Substitutions in a minibinder against an Actinoplanes histidine kinase

The target, from an Actinoplanes histidine kinase: MGVAVVTAVPVPEPARLLDSAALSRLGHDLRSPLTGIIGLAGLMRRKITCGGADPVQQDRQLQLIADSATGLLATIERVVALAKLETRDDEPPGSTDCGTVAAEVVAELTPAAVEHGRRLHASTGPAPAAITPAAARLIVTELLDNAIKYSTEADIEVTVTGAAISVADHGPGLPAGEQQRIFQPFERGTAAEEREVAGSGLGLALAQRATVRHGGTLGMATGPDGTVFTVTLPRA

The starting binder, an 84-residue minibinder: DDDEDEIFKEMEKDMREIFADYRRRRRERRRRGGGDDDDEDELIDELIKNFILYLIKMARKDDVSKSVIARAVRKFIEIFAELQ

In silico complex, binder last:
Amino acid sequence: MGVAVVTAVPVPEPARLLDSAALSRLGHDLRSPLTGIIGLAGLMRRKITCGGADPVQQDRQLQLIADSATGLLATIERVVALAKLETRDDEPPGSTDCGTVAAEVVAELTPAAVEHGRRLHASTGPAPAAITPAAARLIVTELLDNAIKYSTEADIEVTVTGAAISVADHGPGLPAGEQQRIFQPFERGTAAEEREVAGSGLGLALAQRATVRHGGTLGMATGPDGTVFTVTLPRA
Amino acid sequence: DDDEDEIFKEMEKDMREIFADYRRRRRERRRRGGGDDDDEDELIDELIKNFILYLIKMARKDDVSKSVIARAVRKFIEIFAELQ
Repeated sequence: MGVAVVTAVPVPEPARLLDSAALSRLGHDLRSPLTGIIGLAGLMRRKITCGGADPVQQDRQLQLIADSATGLLATIERVVALAKLETRDDEPPGSTDCGTVAAEVVAELTPAAVEHGRRLHASTGPAPAAITPAAARLIVTELLDNAIKYSTEADIEVTVTGAAISVADHGPGLPAGEQQRIFQPFERGTAAEEREVAGSGLGLALAQRATVRHGGTLGMATGPDGTVFTVTLPRA
Repeated sequence: DDDEDEIFKEMEKDMREIFADYRRRRRERRRRGGGDDDDEDELIDELIKNFILYLIKMARKDDVSKSVIARAVRKFIEIFAELQ
């Protein structure tokens, strides 16, 4: 019953996480939502044309279409973001107050948290860091999105103290065998697979790459009472 | 903004070329045997892969924003739906 701590390490080789196998997997994995959108729309049109249309059924079908399209777009956006991180070694360092960024992201993600039955609690103060606003927002967004989707409890805590941004959830935690694997693209924890939680498996890879790119570290403490991801960035 | 509109206009042209190749291959398979469902699924997988490769190329070359990517994805779905 221990708590495992995993510190993100630099990728030893600038390995392409978006290699040929990954791209083939993306093509295969995105076919289903794409064809599902088209099939549901066709079914709805046939029901209108041939009778049997039911507004309650149609509302449910429209929601499924919207969810599939949202998931498809989110996956593609993350793929592009990861590709940019793999090739853009000369991004100039920014100066960003991570407390302000964290507060903004919490506000932006609160509706999604409510939809998942979560409450976001933020404890933020001034935290100037040597990172661009866009990269800081990416890191916080991916860590929060991960917590919102995979927690099994309502409360999620975001803390910004000086050099560190922490996102704590109260989900099932990660077994020791999974703790390095979840930072690889397209990897999801066993609990997420068993609960059929939707996700591309790209978010933690993005957060790790953006953190390391800016000279920081991404750590994780996990156990049966939840997981805490902590990013530490150079001060501005 | 005007730069993003210019980039998207080029991307739409390129996407239609990607779809033209998909349409040609689909017609050929349908003529040869009426089309095997598994064969057409593979064409869709390859179409999506080629679109993703294209987006990666553009992002590395032109610093494509999230707004432009969302527009491209919406256009991709629109074109794909037209062809079904």

The site lay mainly on two helical stretches of the target, S20 to I38 and L72 to T87. It offered a hydrophobic surface, including L23, L26, L30, L34, L73, I76 and V80, bordered by charged residues such as R31, K84 and E86. The binder covered it with helices 2 and 3 and the loop between them. All structures and binding changes described here were predicted by computer, not measured in the lab. Each step was made on the best design so far, the current lead, and substitutions always refer to the binder.

1. Predicted binding by the K49T+S65D variant fell far short of that of the starting design, and no reliable complex emerged. Binder K49, in helix 2, had rested against target L23, while loop residue S65 had no stable partner. Threonine is shorter and less favorable in a helix, so it may have served poorly at 49, although the new loop charge could also have contributed.

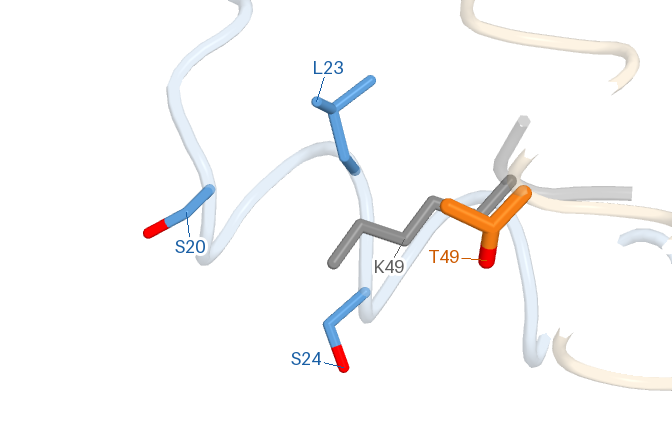
K49T beside target S20, L23 and S24, with the old side chain in gray, the new one in orange and the target's residues in blue. The close-ups each come from a single predicted structure, whose polar contacts are dashed; the text counts only contacts that most of the models share.

2. With I44R+I69K in the binder, predicted affinity dropped sharply, and the placement on the target became uncertain. Binder I44 had lain along target R31, and I69, in helix 3, against target V80. Putting one positive charge beside an arginine and another on a hydrophobic patch offered two plausible causes.

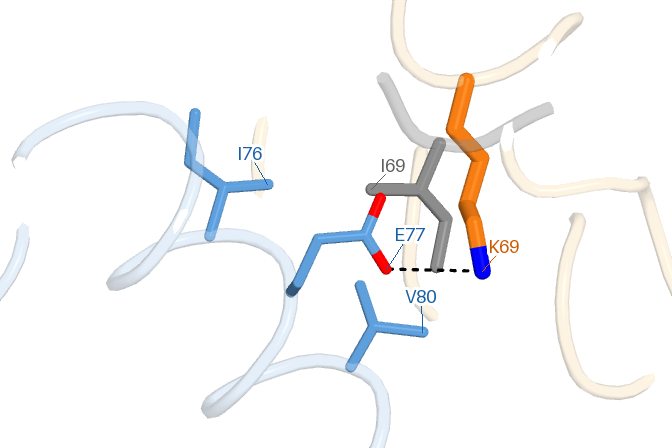
I69K with target I76, E77 and V80.

3. The D45G+K66R variant lost a great deal of predicted affinity. Binder D45 had packed against target G27, H28 and R31 and formed a salt bridge with R31; glycine only grazed them. R66 gained a salt bridge to target E77, which the lysine had hardly reached. That apparently could not offset losing the aspartate and placing a flexible glycine within helix 2.

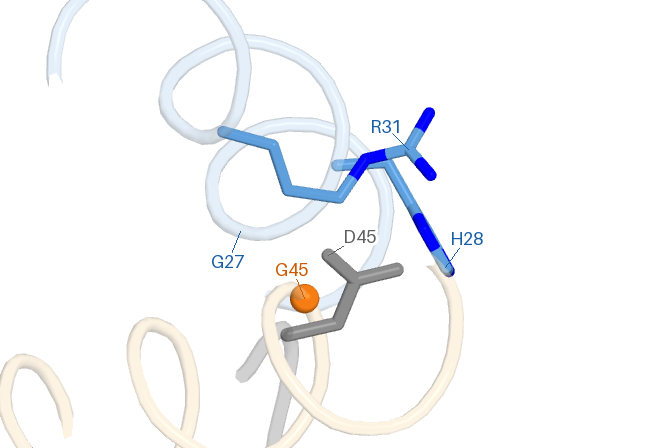
D45G with target G27, H28 and R31.

4. Once L55V+V64S was introduced, the modelled interaction weakened greatly, leaving no trustworthy pose. Binder L55 had only brushed target I76 and V80, and V64 had hydrogen-bonded to target K84 through its backbone, which serine could also do. The contacts therefore explained little, though reduced hydrophobic bulk may have unsettled the binder around its loop.

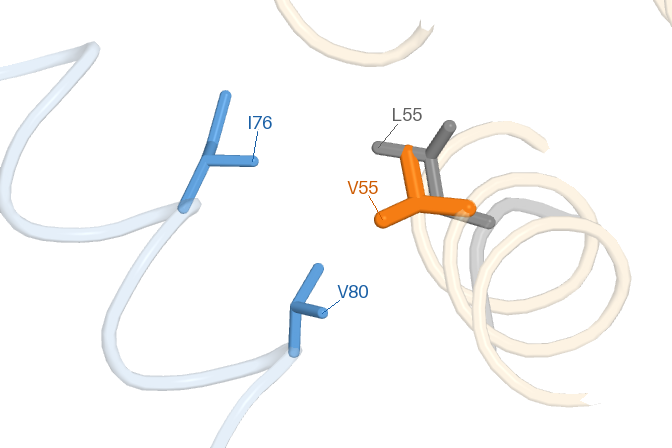
L55V with target I76 and V80.

5. R60S+A70L was predicted to lower affinity severely, and the binder found no well-defined position. Binder R60, at the end of helix 2, had paired with target E86 and leaned on T87, albeit near the like charge of target R16. Serine could not supply that salt bridge, and leucine may have crowded the spot where binder A70 met target L73.

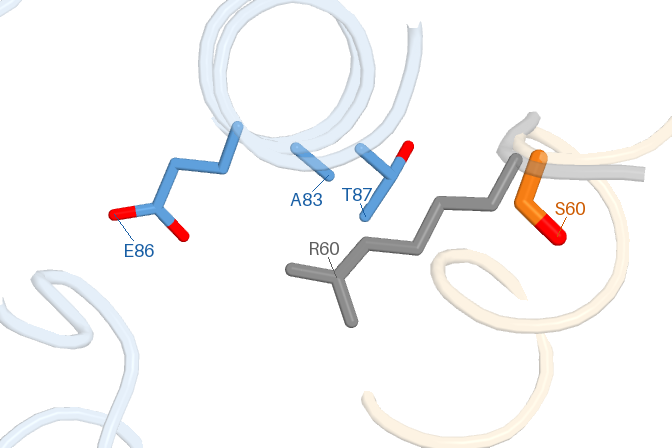
R60S with target A83, E86 and T87.

6. With F51Y+I52M, the binder was expected to bind much less tightly, and its docking was unreliable. Binder F51 had been at the margin of target I76, while I52 sat on target L26. The added hydroxyl may have been awkward in hydrophobic surroundings, or the flexible methionine a poor fit; the pair did not distinguish these possibilities.

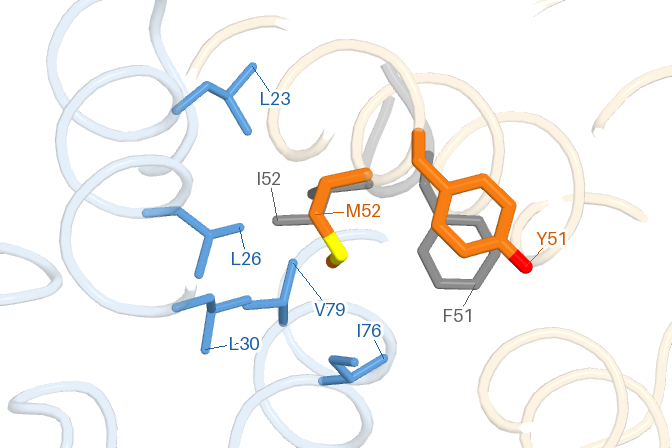
F51Y+I52M with target L23, L26, L30, I76 and V79.

7. In the prediction, binding by A59I+S65N trailed that of the current lead by a wide margin, with no credible arrangement of the chains. Binder A59 had fitted against target K84, where a branched isoleucine might have lacked room. S65 had made no lasting contact, so any effect of asparagine may have come through the shape of the loop.

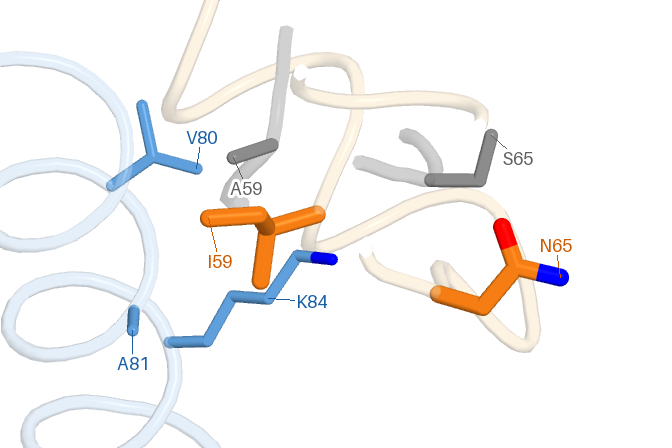
A59I+S65N, with the variant laid onto the earlier design's pose, beside target V80, A81 and K84.

8. When the binder carried K66W+Q84E, its computed affinity fell steeply. Binder W66 spread over target L73, E77 and V80, far more than the lysine had touched, and the terminal E84 kept the glutamine's contact with target I38. The contacts did not account for the loss, though a carboxylate beside isoleucine may have been costly.

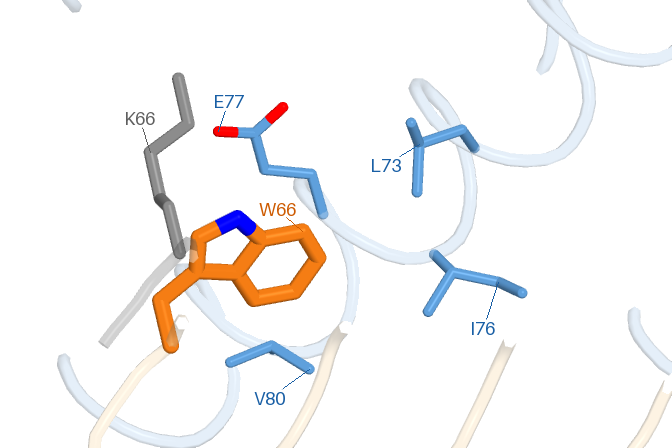
K66W with target L73, I76, E77 and V80.

9. The R60M+K66L variant was predicted to lose much of its affinity, and no dependable complex was obtained. Methionine kept a long side chain at binder position 60 but had no charge for target E86, and leucine removed the positive charge near target E77. As in step 5, the missing arginine was a reasonable suspect, but it had not been changed alone.

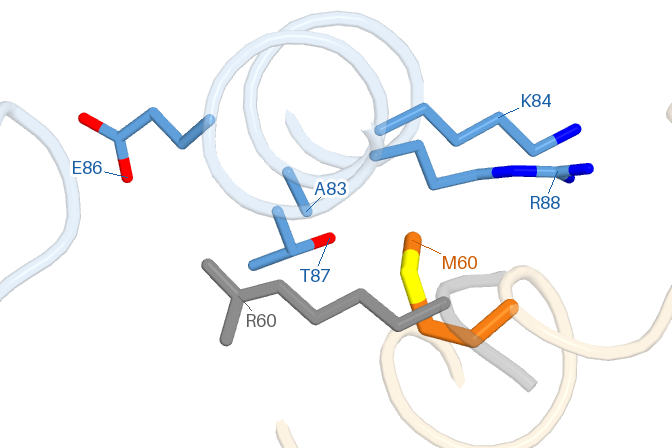
R60M with target A83, K84, E86, T87 and R88.

10. Introducing V73K+A81R weakened the predicted interaction drastically and left the pose unresolved. Binder V73 had nestled against target L73 and I76, and binder A81 lay at the edge of target I38. Both substitutions brought long, charged side chains to nonpolar surface, and burying the lysine seemed especially unfavorable.

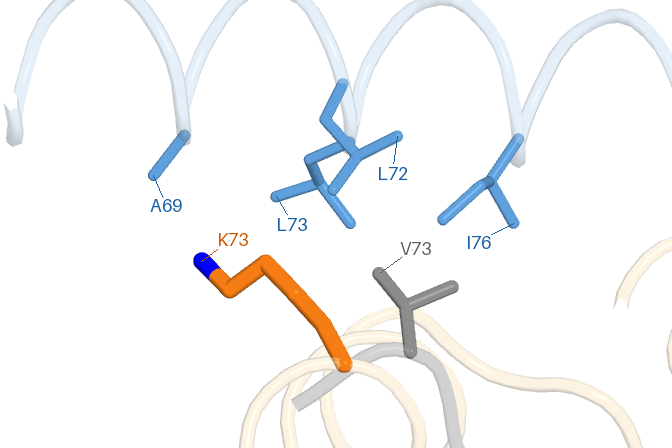
V73K with target A69, L72, L73 and I76.

11. D41A+I69V was predicted to enhance affinity, and this variant became the current lead. Binder A41 still touched target R31 but gave up the aspartate's salt bridge, while V69 kept the contact with target V80. No new contact explained the gain. Alanine may have steadied the acidic start of helix 2, or the smaller valine may have seated helix 3 better.

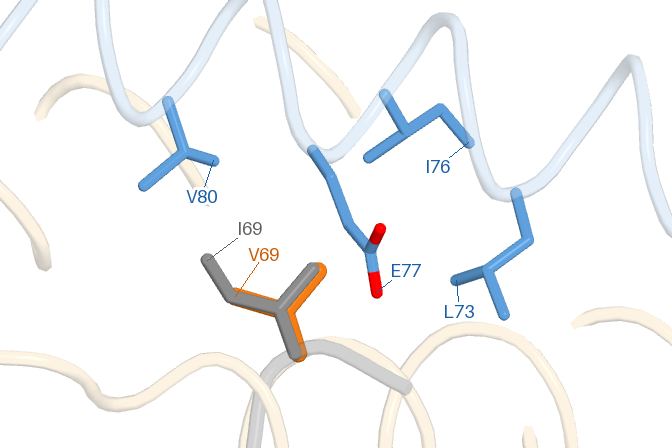
I69V with target L73, I76, E77 and V80.

12. With I48L+V69A, expected binding was far weaker than for the new lead, and the complex could not be placed with confidence. Binder I48 had fitted among target G27, L30, R31 and L34, where even its isomer might have had the wrong shape. Alanine at 69 may also have been too short to cover target V80.

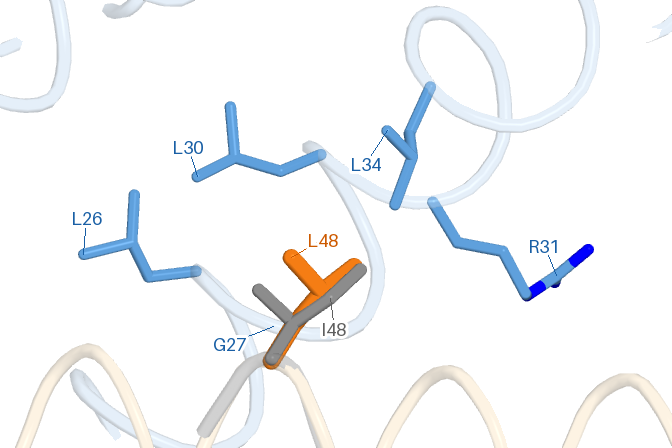
I48L with target L26, G27, L30, R31 and L34.

13. Modelled binding by I56M+A59M lagged far behind that of the current lead, again without a settled pose. In the starting complex, binder I56 had packed against target V79 and A83, and A59 against target K84. Longer side chains on neighboring turns may have overfilled this region, consistent with step 7, where position 59 was also enlarged.

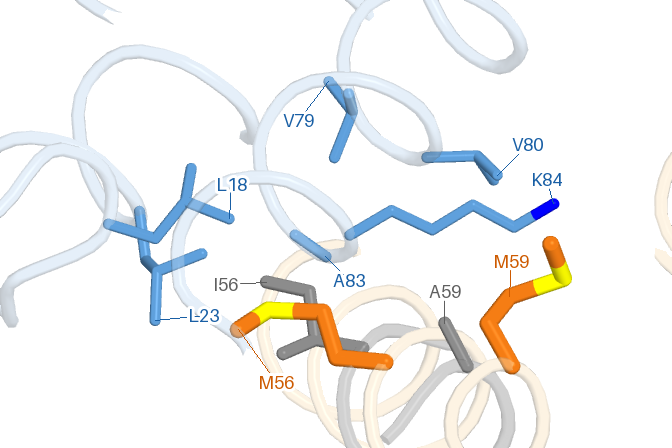
I56M+A59M with target L18, L23, V79, V80, A83 and K84.

14. With R60H+D63Y in place, predicted affinity fell, though less severely than in the earlier losses. Binder H60 stayed against target T87 but lost the salt bridge to E86. In the loop, Y63 found no regular partner, whereas the aspartate had paired with target K84. Losing these ion pairs probably loosened this end of the interface.

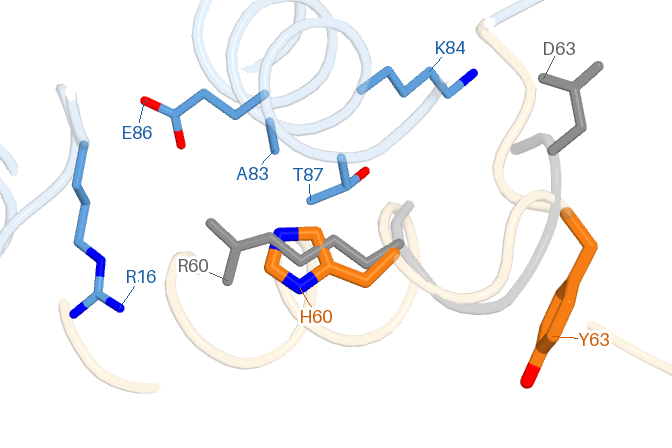
R60H+D63Y with target R16, A83, K84, E86 and T87.

15. The D63E+F80H variant showed a large loss of computed affinity. Despite keeping its charge, binder E63 did not maintain the salt bridge to target K84. Binder F80 had covered target L34, T35 and I38, and histidine retained L34 and I38 but not T35. The smaller, more polar ring was probably a poorer match for that patch.

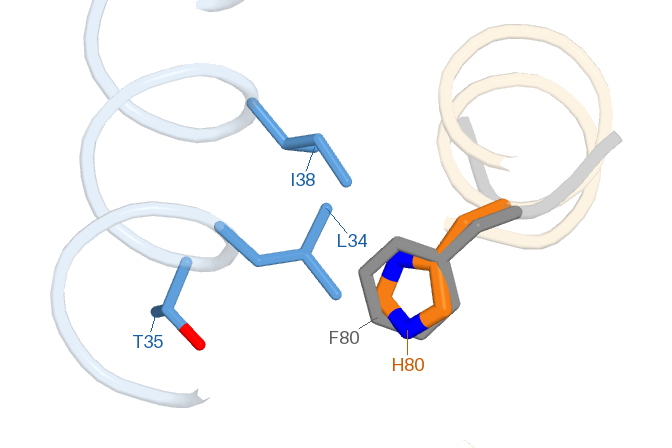
F80H with target L34, T35 and I38.

16. Once A41Y+I52F was introduced, the predicted interaction became much weaker. Binder Y41 remained against target R31, and F52 reached beyond target L26 to L30, I76 and V79. Binder K49 also gained a hydrogen bond to target S24, and I56 a contact with target L23. These additions gave no explanation for the loss, although either aromatic ring might have strained the fit.

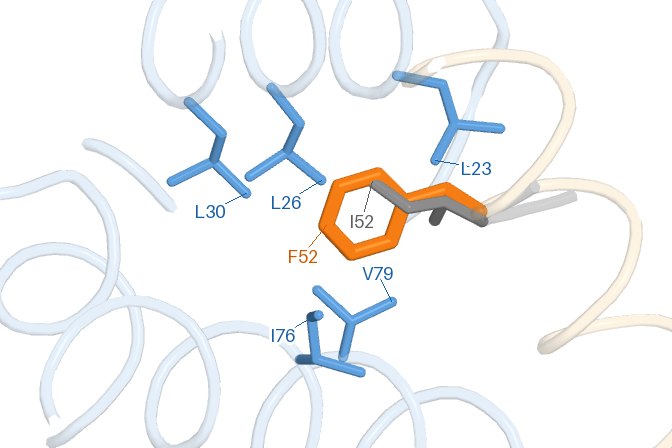
I52F with target L23, L26, L30, I76 and V79.

17. I52L+V64L was predicted to raise affinity and became the current lead. Binder L52 touched target L23 and L30 as well as L26, while L64 preserved the backbone hydrogen bond to target K84. The binder's K49 again bonded to target S24, and I56 again met target L23, but both had appeared in step 16 without a net benefit. Leucine's shape at 52 was a plausible source of the gain, though V64L may have shared in it.

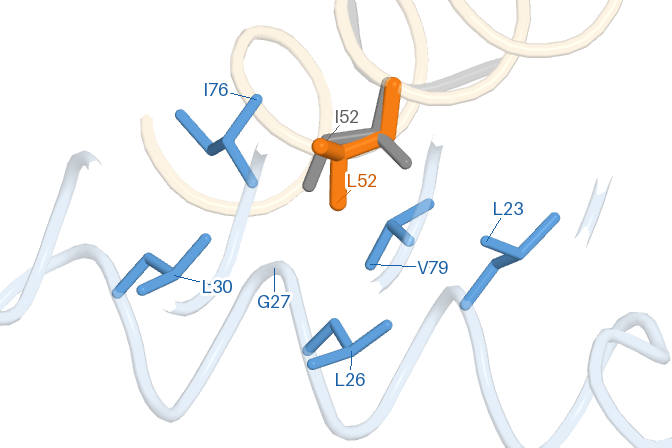
I52L with target L23, L26, G27, L30, I76 and V79.

The best design overall was that of step 17, carrying D41A+I52L+V64L+I69V. Its predicted binding was far better than that of the starting design, and its interface was modelled with confidence.

The final sequence: DDDEDEIFKEMEKDMREIFADYRRRRRERRRRGGGDDDDEAELIDELIKNFLLYLIKMARKDDLSKSVVARAVRKFIEIFAELQ

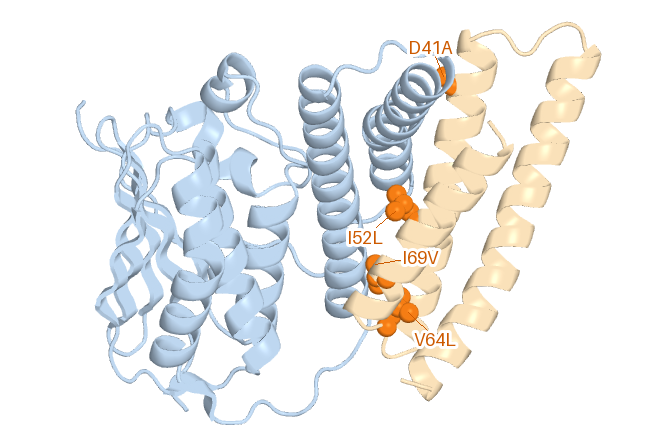
The whole final complex, with the target in pale blue, the binder in pale orange and the side chains that differ from the start as orange spheres.

Because substitutions came in pairs, the preference at any one position remained an inference. The predictions favored a binder with a well-fitted aliphatic face on helix 2: I48 against target L30 and L34, L52 among target L23, L26 and L30, and I56 against target L18, L23, V79 and A83. On helix 3 they favored compact nonpolar residues, with V69 on target V80, A70 and V73 on target L73, and I77 on target L72. The binder's F76 and F80 supplied aromatic cover for target L34, with F80 extending to T35 and I38.

At the edges, the predictions favored an aspartate at binder position 45 for target R31, a lysine at 49 for target L23 and S24, and an arginine at 60 for target E86. The binder's loop held target K84 and R88 through backbone hydrogen bonds from L64 and D62. Not every salt bridge was needed, since those of binder D41 and D63 were absent from the final complex.

The predictions argued against charged or polar groups on the hydrophobic face, glycine at 45, larger residues at 59 and the loss of R60. Aromatic rings at 52 and 66 added contacts, yet their variants fared much worse. The modelled gains came instead with modest changes to alanine, valine and leucine.